# A nanobody against the Rho-binding antiterminator: Glu26 and its neighbours

A glutamate on a β-strand, with hydrogen bonds from the binder converging on it, was the most distinctive residue of this site. The target was the Rho-binding antiterminator from Gammaproteobacteria, and the binder was a 123-residue nanobody. Every structure and binding effect described here was computed, and none was measured.

Target sequence: MKAYKPIPCMLHEQYEFAALKMRYIELVWLDEGGTERSIKVKPIDLFAKQGAEYLKGKTPAGEICLLRLDQIKSPVWAESGEPLLGSRD

Starting nanobody: QVQLQESGGGLVQAGGSLRLSCAASGRALSDYIIGWFRQAPGKEREFVTAITWSGRRTNYADSVKGRFTISRDNAKNTAYLQMNSLKPEDTAVYYCAGAEEGPLSPEESYAYWGQGTQVTVSS

Backbone model:
Amino acid sequence: MKAYKPIPCMLHEQYEFAALKMRYIELVWLDEGGTERSIKVKPIDLFAKQGAEYLKGKTPAGEICLLRLDQIKSPVWAESGEPLLGSRD
Amino acid sequence: QVQLQESGGGLVQAGGSLRLSCAASGRALSDYIIGWFRQAPGKEREFVTAITWSGRRTNYADSVKGRFTISRDNAKNTAYLQMNSLKPEDTAVYYCAGAEEGPLSPEESYAYWGQGTQVTVSS
Repeated sequence: MKAYKPIPCMLHEQYEFAALKMRYIELVWLDEGGTERSIKVKPIDLFAKQGAEYLKGKTPAGEICLLRLDQIKSPVWAESGEPLLGSRD
Repeated sequence: QVQLQESGGGLVQAGGSLRLSCAASGRALSDYIIGWFRQAPGKEREFVTAITWSGRRTNYADSVKGRFTISRDNAKNTAYLQMNSLKPEDTAVYYCAGAEEGPLSPEESYAYWGQGTQVTVSS
């Protein structure tokens, strides 16, 4: 299990904004094996647990997913394709 | 569930171009990653290209890079495959497929499939 690396505050605020406004984001998530997975998700909660921060989200199919924030890559707004503020490679 | 219908296949000379369409019904295309796969006679189905929901990310098999372009128009509920500089090796049945998430290239990511459209490239 890799040690958690905090994300920029601006990006954290973007996820909070997405949850508040019920907006979908499109992202690439790295699983524990290092496989990149493309996910479309509507954030519904952000929380901290055991020194790491997580996004709880719901897919268009209604499935719940939990994503550690430092494993999220390339988050963009699903409607526009524009990057979330504070996100980098 | 989403239903996918390919169109635009046909016979074309080597060096020519074709444009395939993949129309979605039942559910919005914007809910899916869209991929194109192809299967030549006697061969296993192989990945050609895929595009994410917003169009922000695409992936191309090495054999088609620079010649094929995937696109989508979510407002028209349709995805497209522009095939240029076609070669006899591109002869295959082309399938449109939809995935709710996952890696873009593995066939296993895709749960929804069209019936296929034949592309034949003559030399």

Numbering runs sequentially along each chain, with no antibody scheme. That glutamate was the target's Glu26, and it took hydrogen bonds from Thr52 and Ser54 in the binder's CDR2. The binder's Trp53 lay across Glu26 and the target's Ser38, Ile39 and Lys40. CDR1 met the target's Lys40 and Pro60, while CDR3 ran alongside its Arg37 and Ser38.

Each mutant carried one edit and was compared with the template, meaning the best design up to that point.

## CDR2 by Val76 and CDR3 by Arg37

The R56A mutant's predicted grip on the target was tighter than before. Arg56, in CDR2, had rested against the target's Val76 and Pro83 and hydrogen-bonded to the backbone of Gly81. Alanine only grazed Glu26, Val76 and Gly81, so the lost contacts alone don't explain the gain. Possibly holding a long, flexible arginine in place cost more than it returned. R56A went into the template.

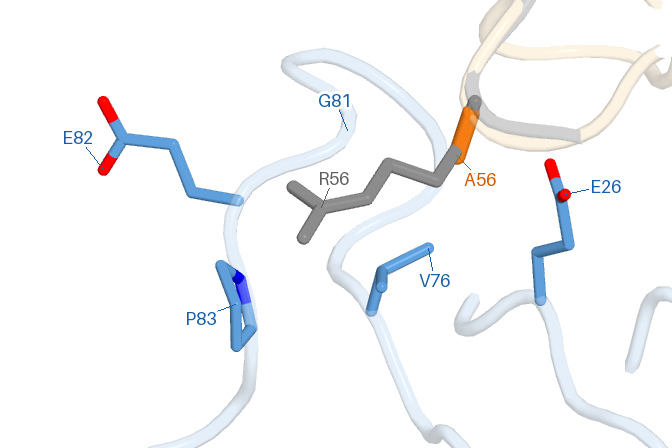
R56A near the target's Val76, Gly81 and Pro83, with the old side chain in gray, the new one in orange and target residues in blue. Dashes in these pictures mark polar contacts in a single prediction; the text follows the consensus of the predictions, so the two can differ.

For E101S, the model expected binding to rise. Glu101, in CDR3, had formed a salt bridge with the target's Arg37 in the starting design, but in the current template it sat near the like-charged Glu63. Serine hydrogen-bonded to Arg37 without carrying a charge, and that relief apparently outweighed the loss of a hydrogen bond from the binder's Arg57 to the target's Ser38. E101S was carried forward too.

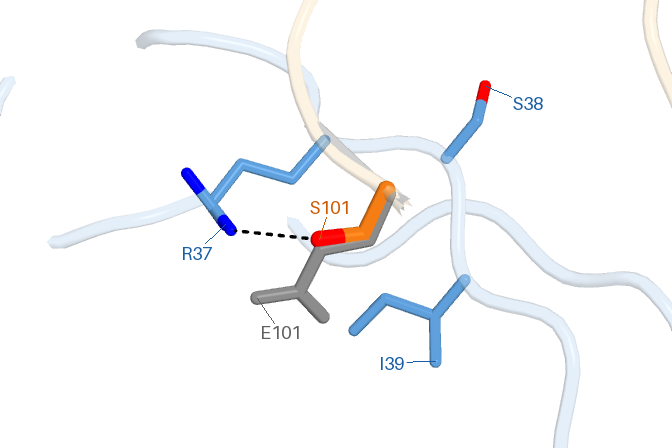
E101S beside the target's Arg37, Ser38 and Ile39.

A56G was predicted to weaken binding greatly. Alanine's light touch on the target's Glu26, Val76 and Gly81 gave way to no lasting contact, and the binder's Asp31 came off the target's Pro60. Glycine frees the backbone as well as removing a methyl group, so I suspect this loop needed a small side chain to stay in shape. Ala56 stayed.

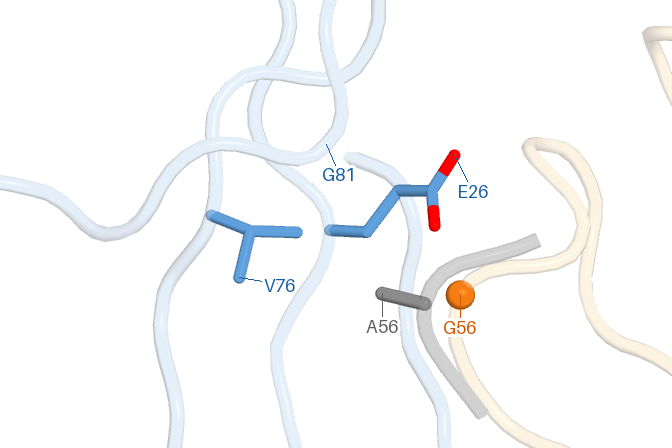
A56G with the target's Glu26, Val76 and Gly81.

## CDR2 over Val28 and CDR1 by Ser38

My guess from the prediction was that R57E weakened binding severely. Arg57, in CDR2, had lain against the target's Val28. With the charge reversed, the nanobody took a different pose, in which Glu57 met the target's Lys56 and Ile64 and formed a salt bridge with the lysine. That new bridge came with the loss of the original arrangement, and the edit was dropped.

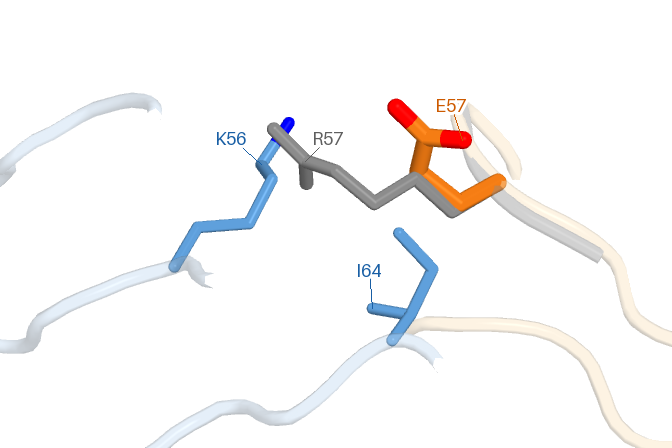
R57E with the target's Lys56 and Ile64, the old binder laid onto the new pose.

With I33Q in place, modelled binding fell sharply. Ile33, in CDR1, had only brushed the target's Ser38, whereas glutamine hydrogen-bonded to it. The contacts don't account for the drop, though the isoleucine may have supported the binder's own loops in a way that a polar side chain could not. Ile33 was kept.

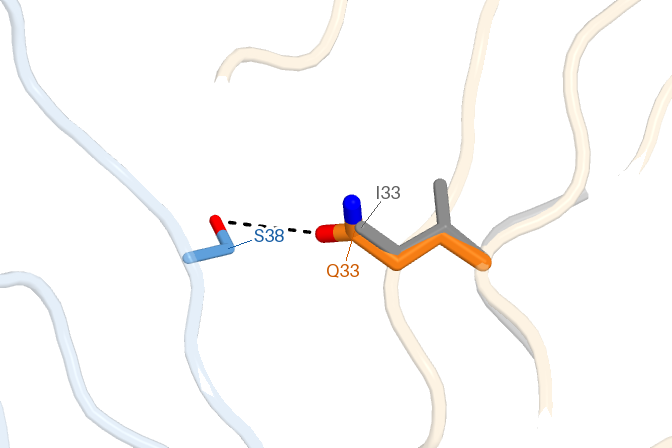
I33Q next to the target's Ser38.

All told, the R57F mutant was predicted to bind far more weakly. Phenylalanine might seem a natural partner for the target's Val28, but the model could not settle on a reliable pose. There were therefore no trustworthy new contacts to compare with arginine's, and the template stood.

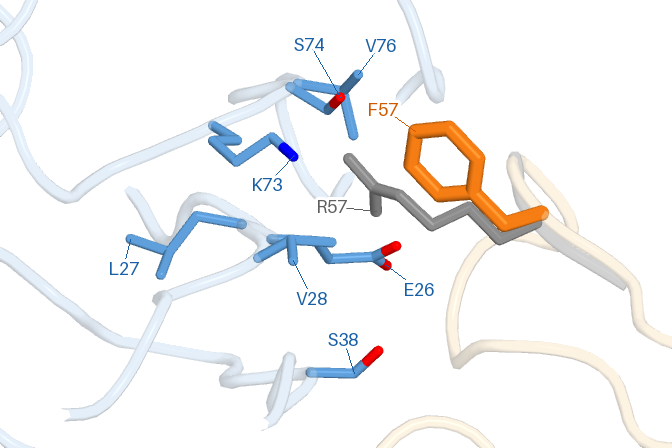
R57F near the target's Glu26, Val28, Ser38 and Val76.

The R57Y mutant's computed grip was much looser than the template's. Tyrosine added a hydroxyl to the ring, yet its pose was also too uncertain to interpret. Neither rigid aromatic seemed able to stand in for the flexible, charged arginine over the target's Val28, so Arg57 remained.

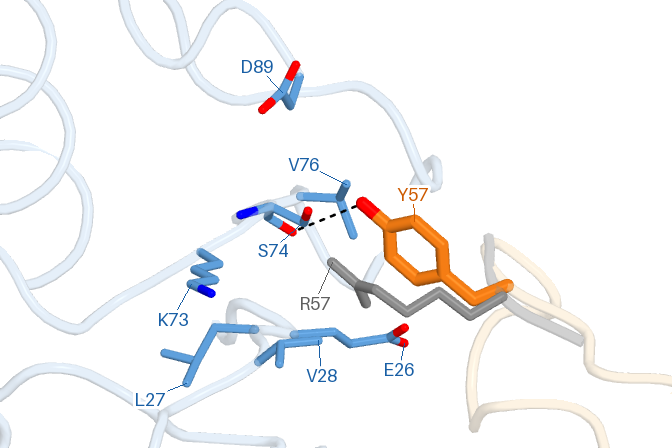
R57Y near the target's Glu26, Val28 and Val76.

For R57N, the model expected binding to fall steeply. Asparagine hardly reached the target's Val28, and the binder's Asp31 lost its contact with the target's Pro60. Polarity without arginine's length and charge was apparently not enough, and the edit was discarded.

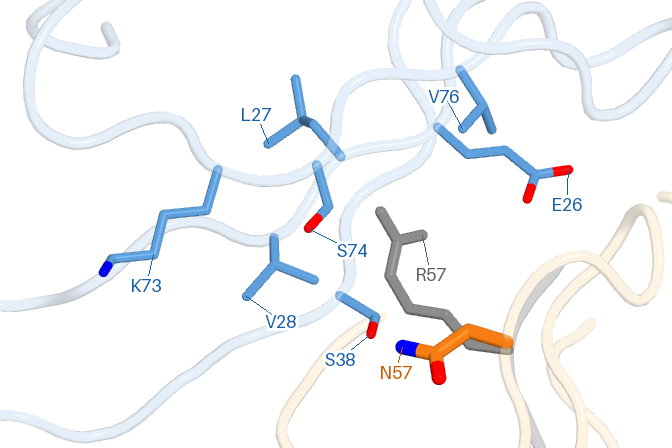
R57N with the target's Val28 and nearby Glu26 and Ser38.

## CDR3 and CDR1 along the Arg37 to Lys40 strand

S101D weakened predicted binding. Aspartate gave up serine's hydrogen bond to the target's Arg37 and only skimmed Ser38 and Ile39, while the binder's Asp31 again left Pro60. As with the original glutamate, an acid seemed a poorer fit than serine, perhaps because the target's Glu63 was in the neighbourhood. Ser101 stayed.

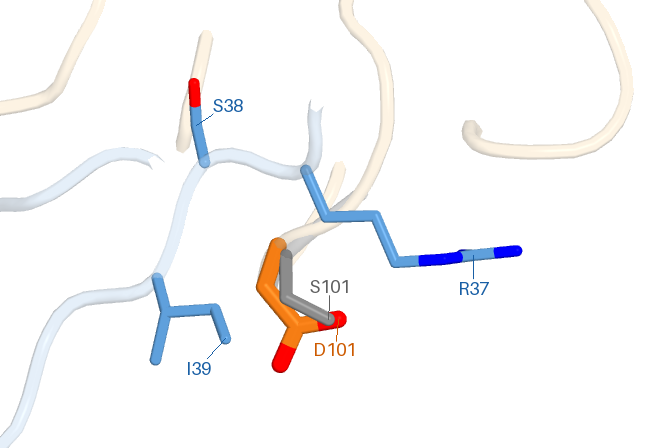
S101D beside the target's Arg37, Ser38 and Ile39.

Going by the model, my guess was that D31F weakened binding a great deal. In CDR1, phenylalanine leaned on the target's Pro60 just as aspartate had. Elsewhere, the binder's Ala56 settled against Gly81, and its Arg57 gained a salt bridge with Glu36 and a hydrogen bond to Ser38. However, the binder's Thr52 lost its hydrogen bond to Glu26 and its Ser54 came off Ala78. I inferred that the ring had shifted CDR2 away from contacts worth more than the new ones. The edit was not kept.

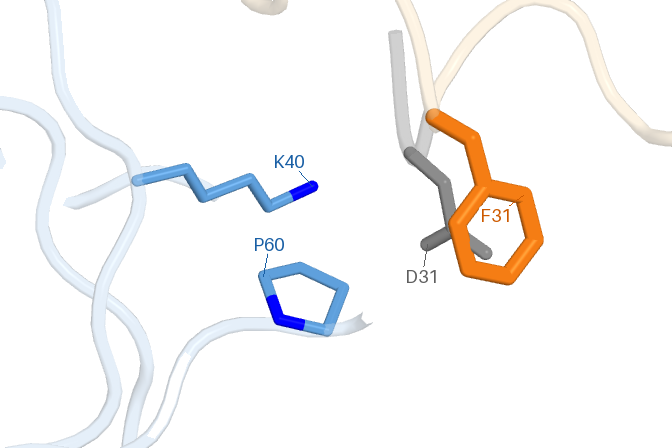
D31F with the target's Lys40 and Pro60.

With S30Y in place, predicted binding fell. This CDR1 position kept its backbone hydrogen bond to the target's Lys40, and the ring added packing against Lys40 and Ala78. The contacts gave no clear reason for the decline, but more contact evidently did not guarantee a better design. Ser30 was retained.

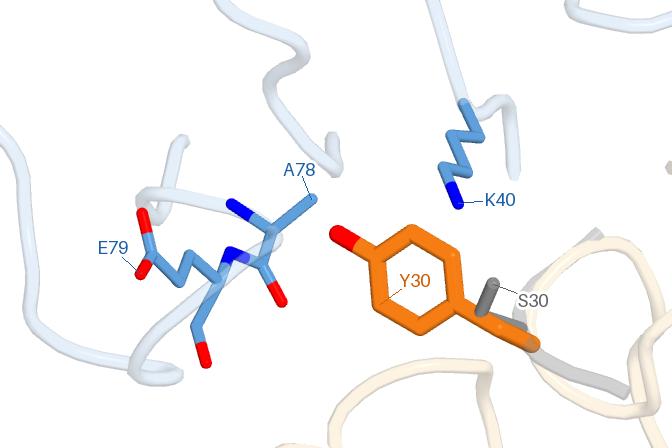
S30Y near the target's Lys40, Ala78 and Glu79.

## CDR2 around Glu26

All told, the T52E mutant bound much more weakly in the model. Thr52 had packed against the target's Glu26 and hydrogen-bonded to it. Glutamate found a hydrogen bond to Ser38 but put a negative charge next to Glu26, and the binder's Asp31 and Ser54 slipped off Pro60 and Ala78, respectively. Trading a donor for a repelling carboxylate was the likely cause, and Thr52 stayed.

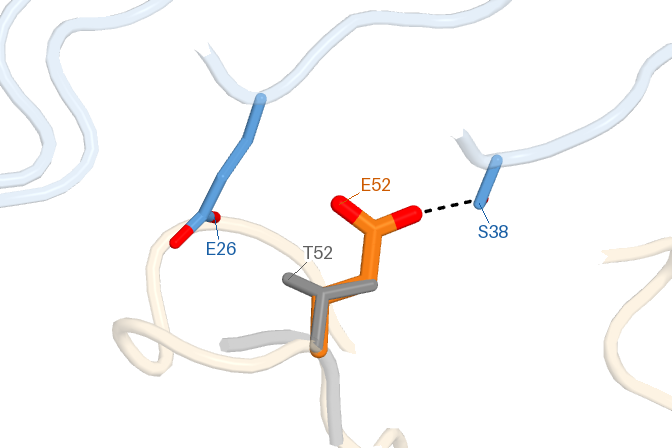
T52E with the target's Glu26 and Ser38.

The S54V mutant's predicted grip was far looser than before. Valine kept the backbone hydrogen bond to the target's Glu26 and packed against Glu26, Ala78 and Gly81, but it had no hydroxyl to make serine's side-chain bond. The binder's Thr52 also lost its bond to Glu26, and its Asp31 left Pro60. Covering a carboxylate while removing its hydrogen-bond partners is usually costly, which probably explains this result. The template kept Ser54.

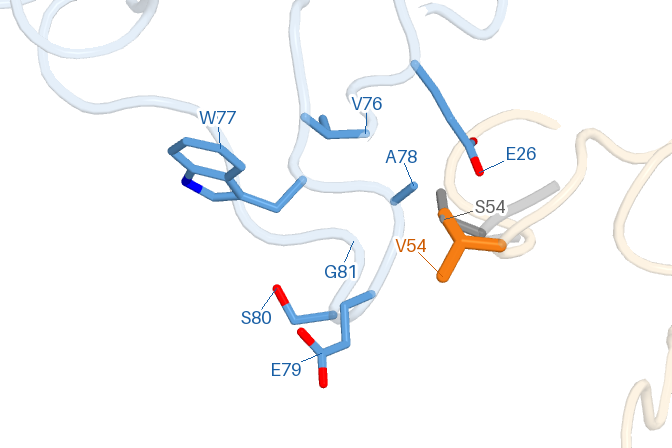
S54V among the target's Glu26, Ala78 and Gly81.

## CDR3 between Arg37 and Glu63

For S101L, the model expected a large fall in binding. Leucine could not replace serine's hydrogen bond to the target's Arg37 and made only glancing contact with Ser38. A hydrophobic side chain seemed to have little to gain in these polar surroundings, and it was not adopted.

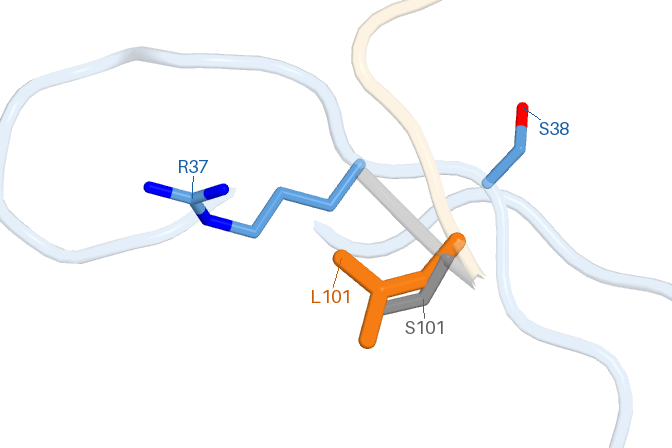
S101L beside the target's Arg37 and Ser38.

S101Q had essentially no effect on predicted binding. Glutamine exchanged the hydrogen bond to the target's Arg37 for one to Glu63, while the binder's Arg57 gained a salt bridge with Glu36 and a hydrogen bond to Ser38. Serine and glutamine had both done better than the acids or leucine, which suggested that the position suited a neutral polar residue. With no clear gain, Ser101 stayed.

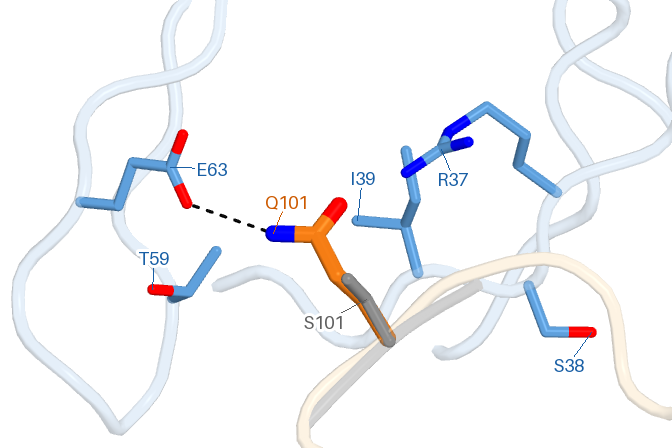
S101Q with the target's Arg37, Ser38 and Glu63.

## CDR2 and CDR1 from Val28 to Lys40

My guess, based on the computation, was that R57I weakened binding badly. Isoleucine made only faint contact with the target's Val28, where arginine had packed. The binder also lost the contacts of Asp31 with Pro60 and Ser54 with Ala78, along with Thr52's hydrogen bond to Glu26. A short, branched hydrophobe seemed to unsettle the wider interface, and it was dropped.

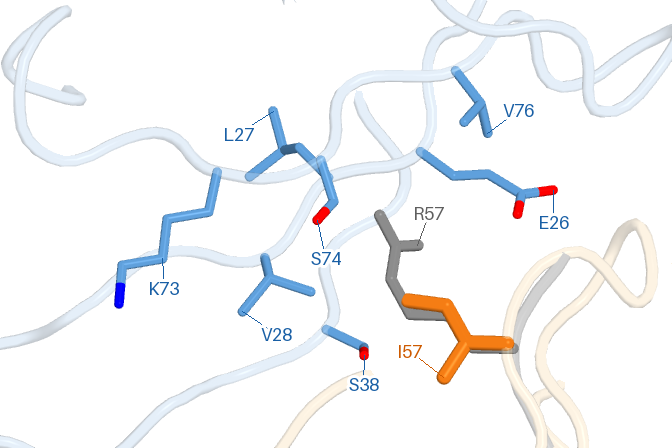
R57I near the target's Glu26, Val28 and Ser38.

With R57P in place, modelled binding fell a long way. The contact with the target's Val28 disappeared, proline found no stable partner, and the pose changed. Proline restricts the backbone, but like the other replacements it also lacked arginine's combination of reach and positive charge, which may have been the shared problem. Arg57 stayed.

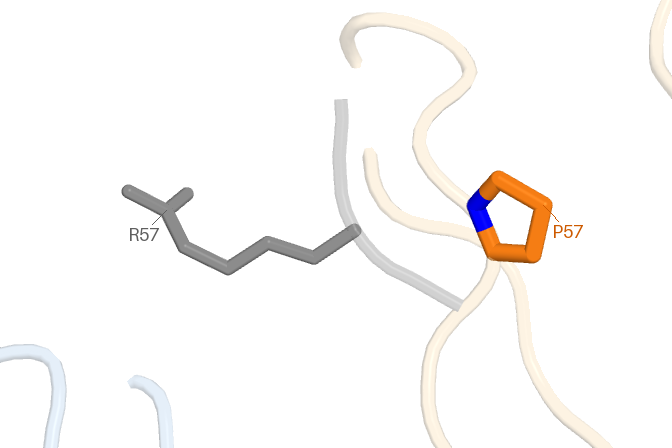
R57P with the old binder laid onto the new pose and no target residue close enough to be drawn.

All told, the W53F mutant was predicted to bind more strongly. Phenylalanine kept tryptophan's packing against the target's Glu26, Ser38, Ile39 and Lys40, and the position gained a backbone hydrogen bond to Glu26. The smaller ring probably let CDR2 sit closer to the glutamate while covering the same residues. W53F joined the template.

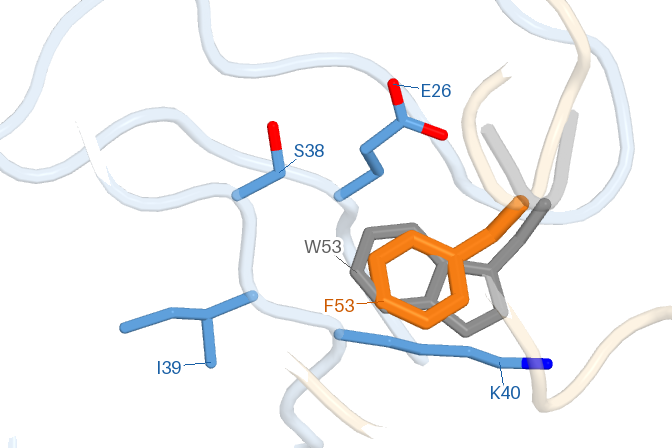
W53F against the target's Glu26, Ser38, Ile39 and Lys40.

The S30Q mutant's predicted grip was about the same as before. Glutamine kept the backbone hydrogen bond to the target's Lys40 and added nothing. A main-chain contact can tolerate different side chains, although the bulkier tyrosine had carried a cost here. Ser30 remained.

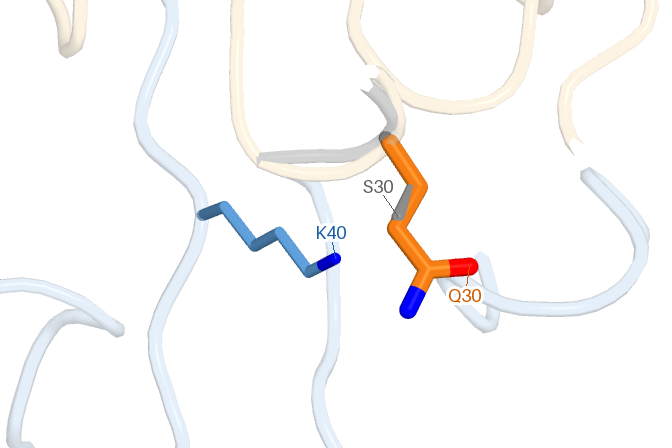
S30Q next to the target's Lys40.

## The interface as a whole

The best design combined R56A, E101S and W53F. It was predicted to bind far better than the starting nanobody, and its interface was modelled with confidence.

Final nanobody: QVQLQESGGGLVQAGGSLRLSCAASGRALSDYIIGWFRQAPGKEREFVTAITFSGARTNYADSVKGRFTISRDNAKNTAYLQMNSLKPEDTAVYYCAGAESGPLSPEESYAYWGQGTQVTVSS

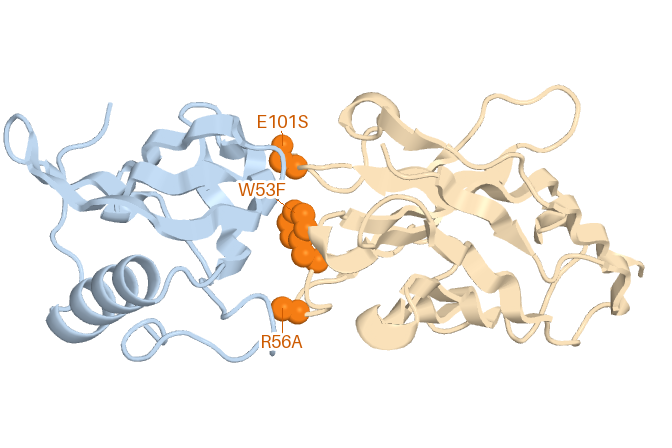
The whole final complex, with the target in pale blue, the binder in pale orange and the side chains that differ from the start as orange spheres.

The predictions favored a binder built around the target's Glu26, with small hydroxyl side chains at binder positions 52 and 54 and backbone hydrogen bonds from 53 and 54. At 53, phenylalanine suited the Ser38 to Lys40 stretch better than tryptophan. At 56, alanine against the target's Val76 beat both arginine and glycine. Position 57 wanted arginine, which in the final model lay on Val28 and formed a salt bridge with Glu36.

In CDR1, the model favored a modest polar residue at 30, isoleucine at 33 and aspartate at 31, which ended up touching Pro60 and forming a salt bridge with Lys40. In CDR3, Gly102 paired backbone to backbone with the target's Ser38 and Pro103 rested on Thr35 and Arg37, though neither was varied. Position 101 did best when neutral and polar, even though Ser101 showed no steady contact in the final model.

The predictions argued against acids at 52 or 101, hydrophobes at 54 or 101, aromatic rings at 30 or 31, and every replacement tried for Arg57. Added contacts did not make up for disturbing the hydrogen bonds to the target's Glu26.